The site on this Streptomyces tautomerase posed a problem of mixed chemistry. It was built mostly from loops and the two ends of the chain, where exposed backbone groups and charged side chains lay among small hydrophobic patches. A binder had to cover the nonpolar surface while finding partners for the polar groups it buried. The starting point was a 90-residue minibinder.

Target sequence: MPFVRIDAHGTDSDRLDALGRAVHQALVETLGIPPGDRFTVLTGHDGTRSALRWGDYPGIHRDEGIVFVGITLRSGRTTERKQALYRRVAELAESYAGTEPRNVFVTLTENACADWSLGHGLAQYVS

Starting binder sequence: GADLPPPEAIARWSERAAETDFIGIRIVQGPDGELSLTNDDEGKPIQLDFAESLAPKIIAFFADDPALVALLRRVLADVRRALRRERRRR

This is the structural model for those sequences.
Amino acid sequence: MPFVRIDAHGTDSDRLDALGRAVHQALVETLGIPPGDRFTVLTGHDGTRSALRWGDYPGIHRDEGIVFVGITLRSGRTTERKQALYRRVAELAESYAGTEPRNVFVTLTENACADWSLGHGLAQYVS
Amino acid sequence: GADLPPPEAIARWSERAAETDFIGIRIVQGPDGELSLTNDDEGKPIQLDFAESLAPKIIAFFADDPALVALLRRVLADVRRALRRERRRR
């Protein structure tokens, strides 16, 4: 079960929801996530009390359309599956939300079964 | 078939689970034939209450695979048996 954080400019809830749907659908398709398992934080930034910052490394010109996607999940996925995930996130972010692929910035953080507490202060994956 | 012997069914689970959200969840058969769910981190059992809720979710996810459905139904039955033993000791 992945945990997703999405940060983008603007406060348009329809666009933020579209980005969330794009990432979730990509996870369903490429990593076999059950469609009902959606755990996502969506945050819009208007520059008044928070801001996004970006650069051009490694030669990619990003702009105000920047979308930061953080995904945390248990380890074990192959490089090929991760590559498929990144491609599909970018494709669906463009299709659902109009985000240009150059603006889709994804990090994937892998952890162990013991690194999750899903509720009740318990580590459900560990006895 | 839907009635694969446990070792072959467990091997099929390992192949199918690796491509899904169930990666790192293993099925282990003990010396008495009892099945359990373990984590891939240290090979330890996952919490029995969680295993009891997880097995039906896996069954629903792989509903088109009768061999996996049969295997996970056996896992669920064994998990419930283990839960009853644990509750009696408390």
């Amino acid at each position: 079960m992945p945990f997703v954080r999405i940060d983008a400019h603007g406060t348009d809830s329809d666009r933020l929801d579209a980005l969330g749907r794009a990432v979730h659908q990509a996870l369903v398709e490429t990593l076999g996530i059950p469609p009902g398992d959606r755990f996502t934080v969506l945050t819009g930034h208007d520059g008044t009390r928070s801001a996004l910052r970006w650069g051009d490394y490694p030669g990619i010109h990003r702009d105000e359309g920047i979308v930061f996607v953080g995904i945390t999940l248990r380890s074990g996925r192959t490089t090929e599956r991760k590559q498929a995930l990144y491609r599909r996130v970018a494709e669906l972010a463009e299709s659902y939300a109009g985000t240009e692929p150059r603006n889709v910035f994804v990090t994937l953080t892998e952890n162990a079964c013991a690194d999750w507490s899903l509720g009740h202060g318990l580590a459900q994956y560990v006895s | 078939g839907a009635d694969l012997p446990p070792p072959e069914a467990i091997a099929r689970w390992s192949e199918r689970a690796a491509e899904t959200d169930f990666i790192g969840i293993r099925i282990v058969q003990g010396p008495d034939g009892e099945l359990s769910l373990t984590n891939d981190d240290e090979g330890k059992p996952i919490q029995l209450d969680f295993a009891e809720s997880l097995a039906p979710k896996i069954i629903a996810f792989f509903a088109d695979d009768p061999a996996l459905v049969a295997l996970l139904r056996r896992v669920l039955a064994d998990v419930r048996r283990a839960l009853r033993r644990e509750r009696r000791r408390r």

All structures and binding effects described here were predicted from computer models, and none was measured.

In the starting model, the binder loop from Thr20 to Ile23 lay between the target's Leu31 to Pro34 segment and its Arg74 to Arg77 loop. Binder residues Asn39, Pro45, Ile46, Gln47 and Phe50 met the target's C-terminal tail, around Tyr125. Each variant was made from the best design so far, called the template, and compared with it.

## Variant 1: Ile46Asp

Ile46Asp was computed to be strongly unfavorable. In the template, this binder loop residue packed against the target's Tyr125, whereas the variant had no reliable binding pose. Aspartate is short, charged and costly to strip of water, so it was probably a poor cover for an aromatic ring.

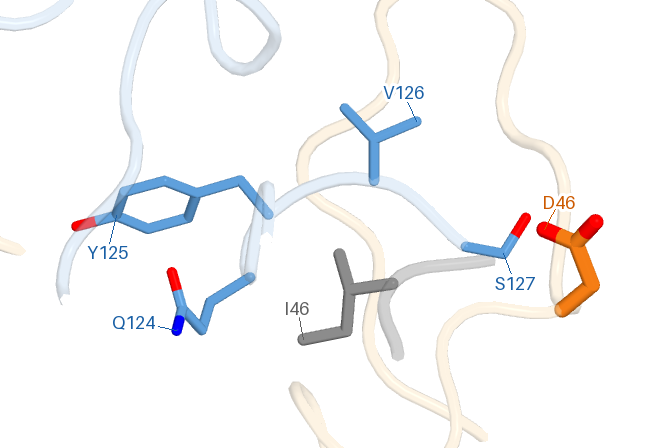
Ile46Asp laid onto the template's pose near target residues Gln124 to Ser127, with the old side chain gray, the new one orange and the target's residues blue. Each close-up shows one of several predicted models, with close polar atoms joined by dashes; the text follows the consensus of the predictions, so the two can differ.

## Variant 2: Phe22Trp

Phe22Trp was computed to be favorable, and this variant became the template. Phenylalanine in this binder loop had only grazed the target's Pro34 and Arg74, but tryptophan packed against Pro34. Proline rings stack well on aromatic faces, and the broader indole plausibly reached a surface that the phenyl ring could not cover. Elsewhere, binder Asp41 gained a hydrogen bond to the backbone of target Ala114, while binder Thr20 lost its packing on target Gly32.

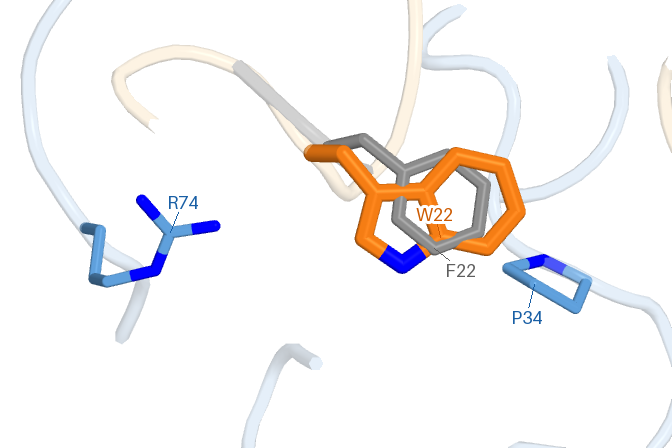
Phe22Trp beside the target's Pro34 and Arg74.

## Variant 3: Gly24Arg

For Gly24Arg, the computed effect was strongly unfavorable. The binder's loop glycine had lightly touched the target's Arg74, and with arginine there the complex could not be modelled with confidence. Added bulk, a second positive charge or reduced backbone freedom might have mattered in this template, but so faint a contact did not settle the cause.

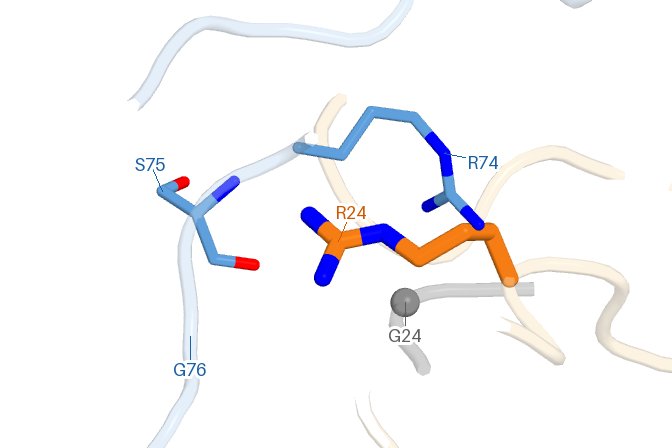
Gly24Arg laid onto the template's pose beside the target's Arg74, Ser75 and Gly76.

## Variant 4: Thr20Arg + Ile25Glu + Ile46Ala + Gln47Asn

This combination was computed to be highly unfavorable, and no dependable pose emerged. In the template, the backbone of binder Thr20 hydrogen-bonded to target Arg77, and Ile25, in the first strand, packed on target Arg74 and Tyr125. Binder Ile46 also covered Tyr125, while Gln47 held target Gln124 through packing and a backbone hydrogen bond. Replacing both isoleucines removed nonpolar surface around the tyrosine, a plausible cost, though no single mutation could be blamed.

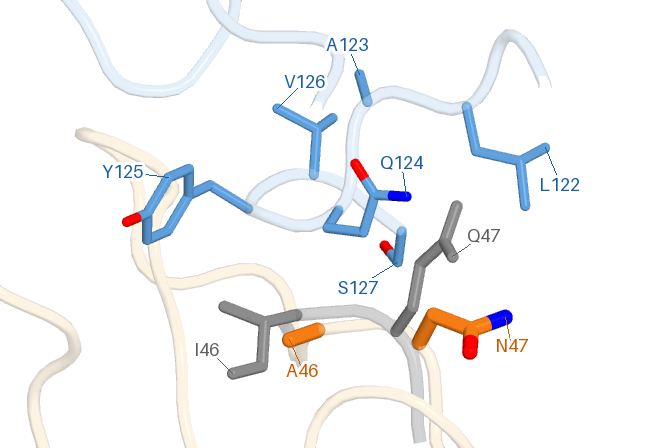
Gln47Asn and Ile46Ala laid onto the template's pose along the target's Leu122 to Ser127.

## Variant 5: Thr20Arg

Thr20Arg alone was also computed to be strongly unfavorable. The variant lacked a credible pose, although the binder threonine had bonded to target Arg77 through its backbone, which arginine could equally supply. The side chain therefore seemed to matter indirectly, perhaps because threonine shaped the loop or because arginine brought positive charge close to Arg77.

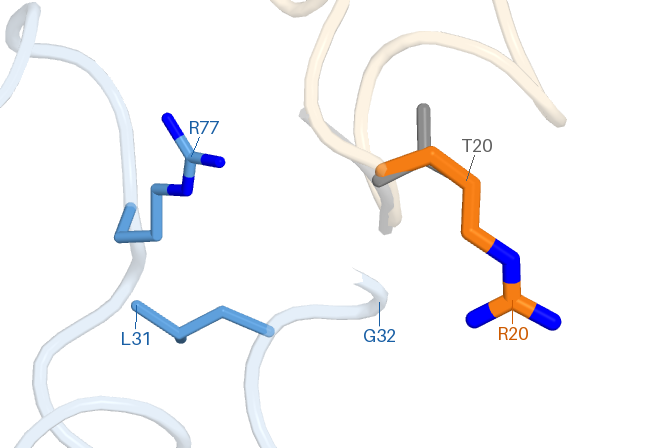
Thr20Arg near the target's Leu31, Gly32 and Arg77.

## Variant 6: Thr20Asn + Asn39Gln + Gln47Leu + Ile58Leu

Together these mutations were computed to be very unfavorable, leaving the pose uncertain. Binder Asn39, in the second strand, had packed on target Cys113 and hydrogen-bonded to the backbone of Tyr125. Glutamine carries the same amide on a longer arm and may have overshot that partner. However, the binder positions facing target Arg77 and Gln124 changed too, as did Ile58, which had no stable target contact, so the cause remained open.

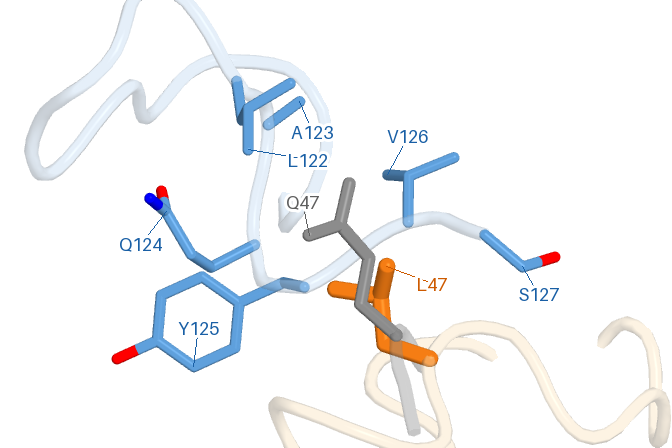
Gln47Leu laid onto the template's pose along the target's Leu122 to Ser127.

## Variant 7: Glu19Ala + Pro45Ala + Phe50Ala + Lys57Arg

The computed outcome of this set was strongly unfavorable, with no trustworthy pose. In the template, Glu19 in the binder's first helix formed a salt bridge with target Arg81, and Lys57 in the second helix formed one with target Asp37. Binder Pro45 bonded through its backbone to target Ser127, and Phe50 packed on target Leu118, Gln124 and Tyr125. Arginine preserved one charge, but the alanines removed the other, along with an aromatic ring and a backbone restraint. Any of these losses could have contributed.

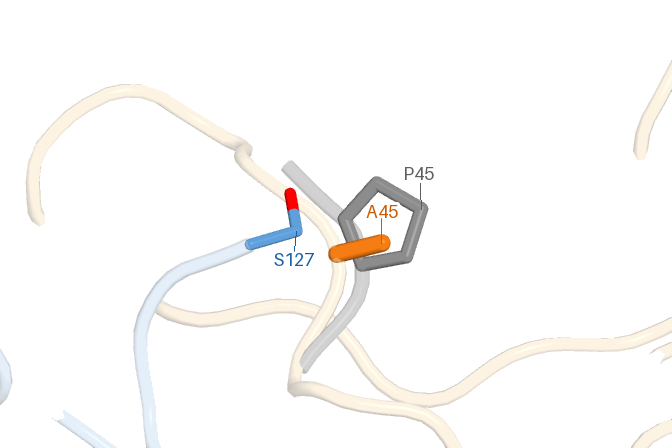
Pro45Ala beside the target's Ser127.

## Variant 8: Pro6Val

Pro6Val was computed to be essentially neutral. Neither residue, at the start of the binder's first helix, made a lasting contact with the target, which probably explained the tolerance. The mutation was not carried forward.

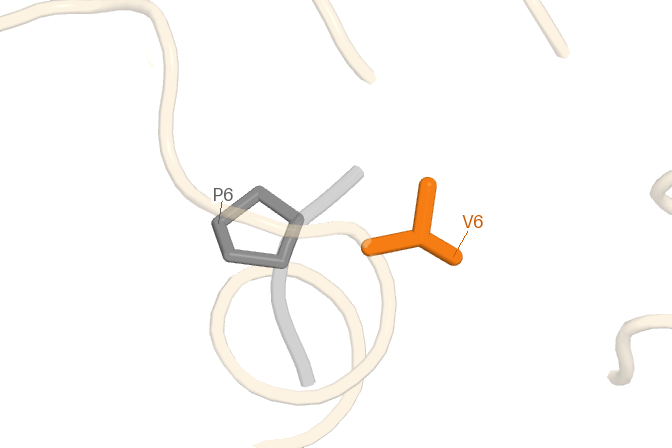
Pro6Val, with no target residue close enough to be drawn.

## Variant 9: Ile23Gly + Ile25Thr + Gln47Asn + Lys57Tyr

These mutations were computed to be strongly unfavorable as a group, although a pose could still be modelled. Binder Ile23 had packed on target Gly76 and Arg77 and bonded through its backbone to Arg74, and glycine kept none of this. Thr25 merely brushed target Arg74 and no longer covered Tyr125. Asn47 packed on target Gln124 and Ser127 but lost the backbone bond to Gln124, and Tyr57 gave up the salt bridge with target Asp37.

Binder Asp41 and Pro45 also lost hydrogen bonds to the target backbone. Binder Asp21 gained salt bridges with target Arg74 and Arg77, and Glu19 gained packing on Arg81, but these apparently could not offset such widespread losses.

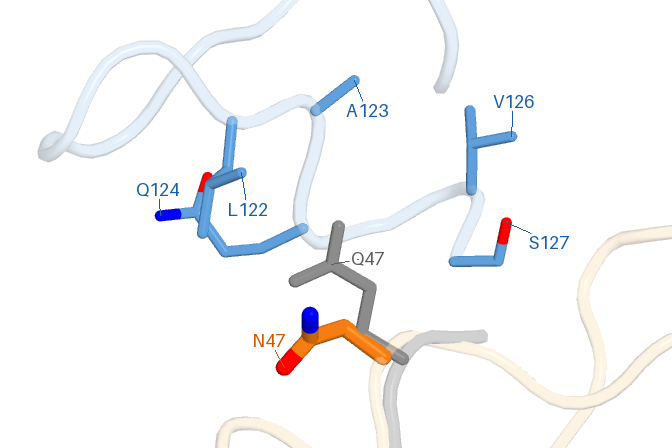
Gln47Asn beside the target's Leu122, Ala123, Gln124, Val126 and Ser127.

## Variant 10: Gly24Asp

Gly24Asp was computed to be highly unfavorable. Aspartate might in principle have paired with target Arg74, which the binder glycine had grazed, yet no convincing pose was found. Since both charges had now fared badly in this template, electrostatics alone seemed an unlikely explanation. Limited room or a need for glycine's flexibility fitted better.

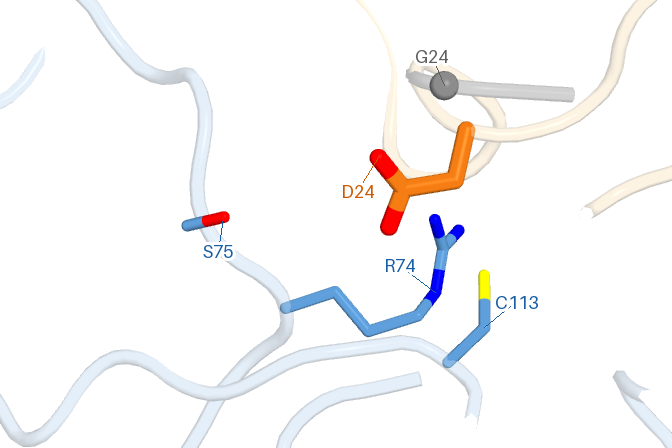
Gly24Asp laid onto the template's pose near the target's Arg74, Ser75 and Cys113.

## Variant 11: Pro5Ser + Trp22Phe + Gln47Arg + Ala77Pro

This variant was computed to be very unfavorable and had no well-defined pose. It removed the tryptophan that packed on target Pro34 and replaced the glutamine that met target Gln124. Binder Pro5 and Ala77 had no steady contact with the target, but Ala77 lay in the third helix, where proline would interrupt backbone hydrogen bonding. Damage to the binder's own fold was thus one possible cause among several.

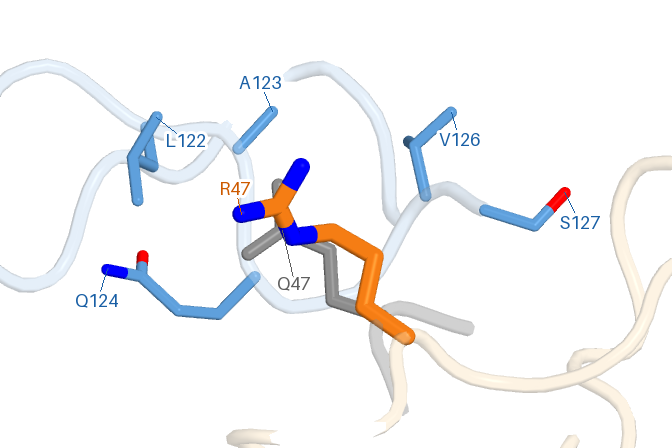
Gln47Arg near the target's Leu122, Ala123, Gln124, Val126 and Ser127.

## Variant 12: Phe61Leu

The effect of Phe61Leu was computed to be unfavorable. From the binder's second helix, phenylalanine had packed on target Gly32 and Pro34, whereas leucine made no persistent contact. Hydrophobicity alone seemed insufficient, and the reach and flat face of the ring probably mattered. Binder Gln47 gained a hydrogen bond to the backbone of target Ala123, while Asp41 lost its bond to target Ala114.

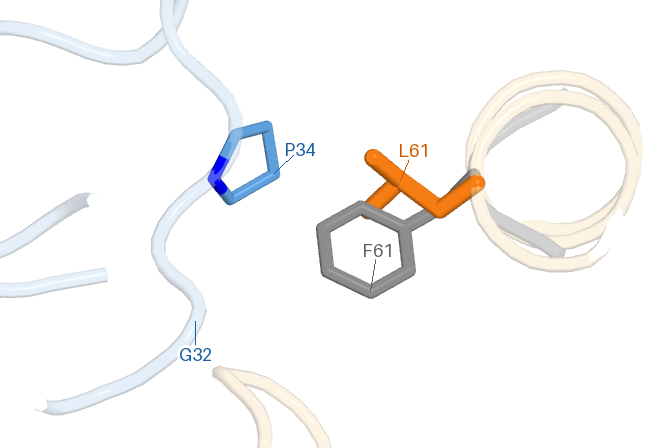
Phe61Leu opposite the target's Gly32 and Pro34.

## Variant 13: Phe50Val

Phe50Val was computed to be strongly unfavorable, and the pose could no longer be assigned reliably. The binder phenylalanine had spanned target Leu118, Gln124 and Tyr125. Valine was probably too short to fill that space, and its branching near the backbone also suits a helix poorly.

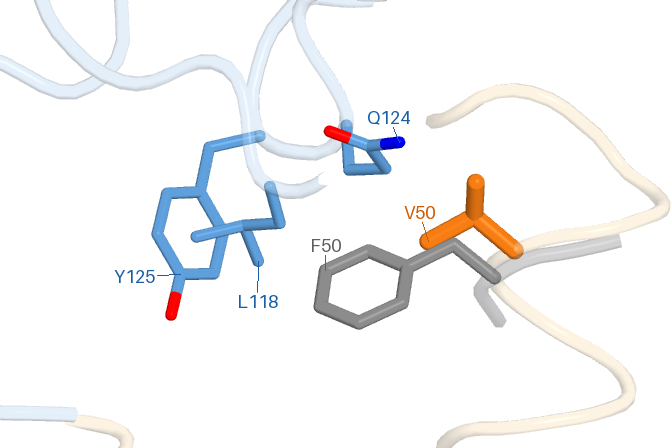
Phe50Val facing the target's Leu118, Gln124 and Tyr125.

## Variant 14: Glu19His + Asp21Gln + Ile46Gln + Phe50Leu

The combined effect was computed to be highly unfavorable, again without a dependable pose. Binder Asp21 had been closely surrounded in the template. It hydrogen-bonded to the backbone of target Met1, packed on Met1, Ile33 and Pro34, and bonded through its own backbone to Gly32 and Arg74. Glutamine removed a like charge near target Asp37 but may have been too long for this niche. The other mutations removed the acid that paired with target Arg81 and altered both Ile46 and Phe50 over target Tyr125, so the contributions could not be separated.

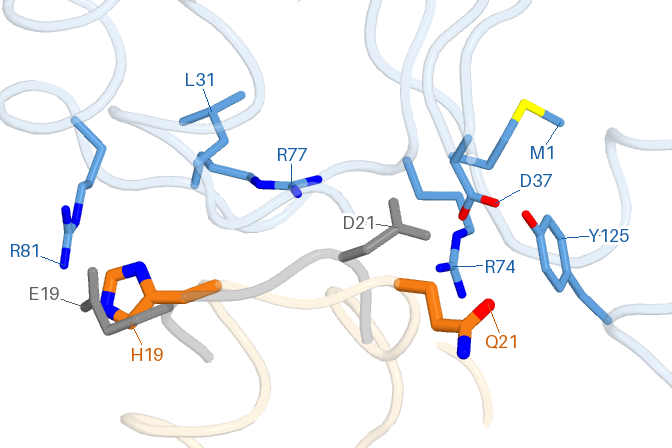
Asp21Gln and Glu19His among the target's Met1, Leu31, Asp37, Arg74, Arg77, Arg81 and Tyr125.

## Variant 15: Trp22Phe + Ile23Gly + Gln47Met + Ala82Arg

This set was computed to be strongly unfavorable and gave no secure pose. Shrinking binder residues 22 and 23 took away surface that had covered target Pro34, Gly76 and Arg77, which plausibly loosened the loop. The roles of Gln47Met, facing target Gln124, and Ala82Arg, at a third-helix position with no steady target contact, were unresolved.

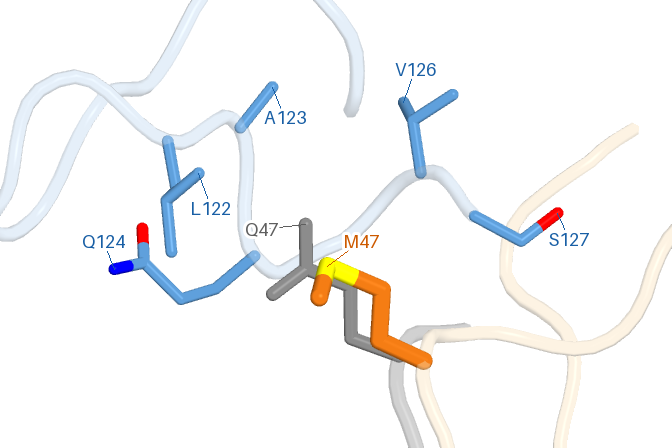
Gln47Met laid onto the template's pose near the target's Leu122, Ala123, Gln124, Val126 and Ser127.

## Variant 16: Gly24Arg + Gln47Arg + Ser53His + Ile58Met

This combination was computed to be favorable, and all four mutations passed into the new template. Binder Arg47 packed on target Leu122 as well as Gln124, perhaps using the long nonpolar stretch of its side chain, although the backbone bond to Gln124 was absent. Arg24 only skimmed target Arg74, Ser75, Gly76 and Cys113. Binder positions 53 and 58 had no stable target contact before or after.

Binder Asp21 gained a salt bridge with target Arg74, while Ile23 and Asp41 lost their hydrogen bonds to target Arg74 and Ala114, respectively. No single mutation could be credited. Gly24Arg had been strongly unfavorable alone, so its effect depended on the surrounding sequence in a way the contacts did not explain.

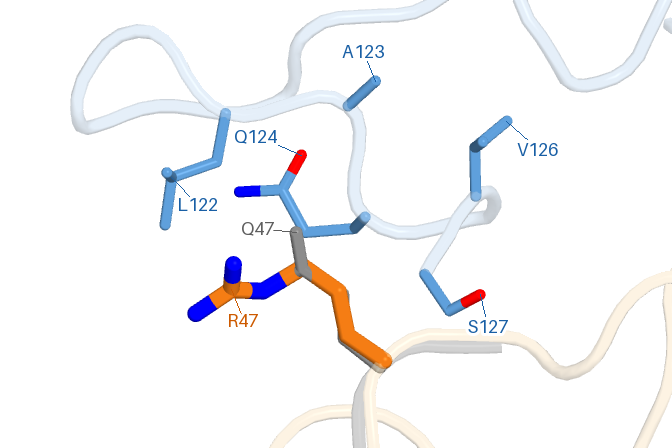
Gln47Arg beside the target's Leu122, Ala123, Gln124, Val126 and Ser127.

## Variant 17: Pro5Ser + Arg24Gly + Glu34Arg + Thr38Val

These mutations were computed to be favorable together, and the variant became the template. The restored binder Gly24 touched only target Arg74, and lightly. Binder Ile23 recovered its backbone hydrogen bond to Arg74, and Asp21 packed on target Met1 again. In exchange, Asp21 lost its salt bridge with Arg74, and binder Lys57 lost packing on target Pro34.

Glycine may have let the loop settle back into place. However, the changes at binder positions 5, 34 and 38, none in steady contact with the target, could have acted through the fold. Valine, for example, suits a strand position such as 38.

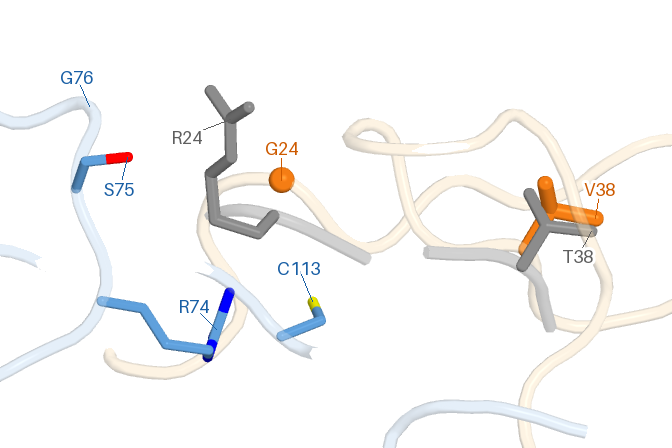
Arg24Gly and Thr38Val near the target's Arg74, Ser75, Gly76 and Cys113.

## Variant 18: Thr20Arg + Ile25Trp + Pro45Ser + Phe50Tyr

The computed result for this group was strongly unfavorable, with no reliable pose. It included Thr20Arg, near target Arg77, which had been damaging alone in an earlier template. It also put a bulky ring where binder Ile25 packed on target Arg74, loosened the backbone that bonded to target Ser127, and added a hydroxyl to the ring against target Leu118, Gln124 and Tyr125. Their separate costs, if any, were unknown.

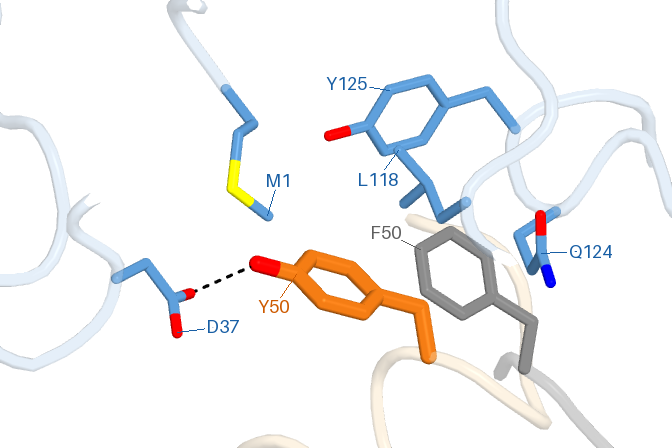
Phe50Tyr among the target's Met1, Asp37, Leu118, Gln124 and Tyr125.

## The resulting design

Variant 17 was the best design overall. It was computed to be far more favorable than the start, and its interface was predicted with confidence. It carried Pro5Ser + Phe22Trp + Glu34Arg + Thr38Val + Gln47Arg + Ser53His + Ile58Met, with glycine restored at position 24.

Final binder sequence: GADLSPPEAIARWSERAAETDWIGIRIVQGPDGRLSLVNDDEGKPIRLDFAEHLAPKMIAFFADDPALVALLRRVLADVRRALRRERRRR

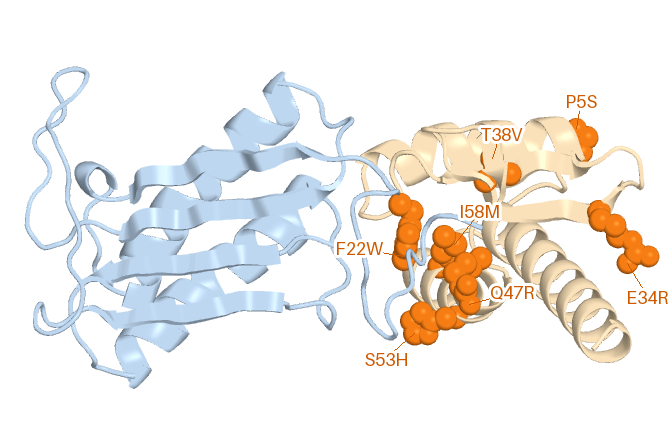
The whole final complex, with the target pale blue, the binder pale orange and the side chains that differ from the start as orange spheres.

The predictions favored large nonpolar side chains on two patches of the target. Around target Gly32 and Pro34, tryptophan at binder position 22 and phenylalanine at 61 outperformed smaller residues. Around target Leu118 and Tyr125, Phe50 and Ile46 were preferred. Single mutations supported each of these choices. Binder Arg47, against target Leu122 and Gln124, was favored only as part of a combination.

Between the patches, the models favored a closely fitted binder loop, with Thr20 near target Arg77, the short acid Asp21 against the target's N-terminus, Ile23 and Ile25 on the Arg74 to Arg77 loop, and a flexible Gly24. Binder Asn39, Asp41 and Pro45 hydrogen-bonded to the target backbone at Tyr125, Cys113 and Ser127, while Glu19 and Lys57 complemented target Arg81 and Asp37. Apart from Thr20 and Gly24, these residues were never changed singly, so their roles rested mainly on modelled contacts.

The changes to avoid, according to the predictions, were shrinking the aromatic side chains, placing an acid against target Tyr125 and putting arginine at binder position 20. A charged side chain at binder position 24 was also risky, having been tolerated only alongside other mutations.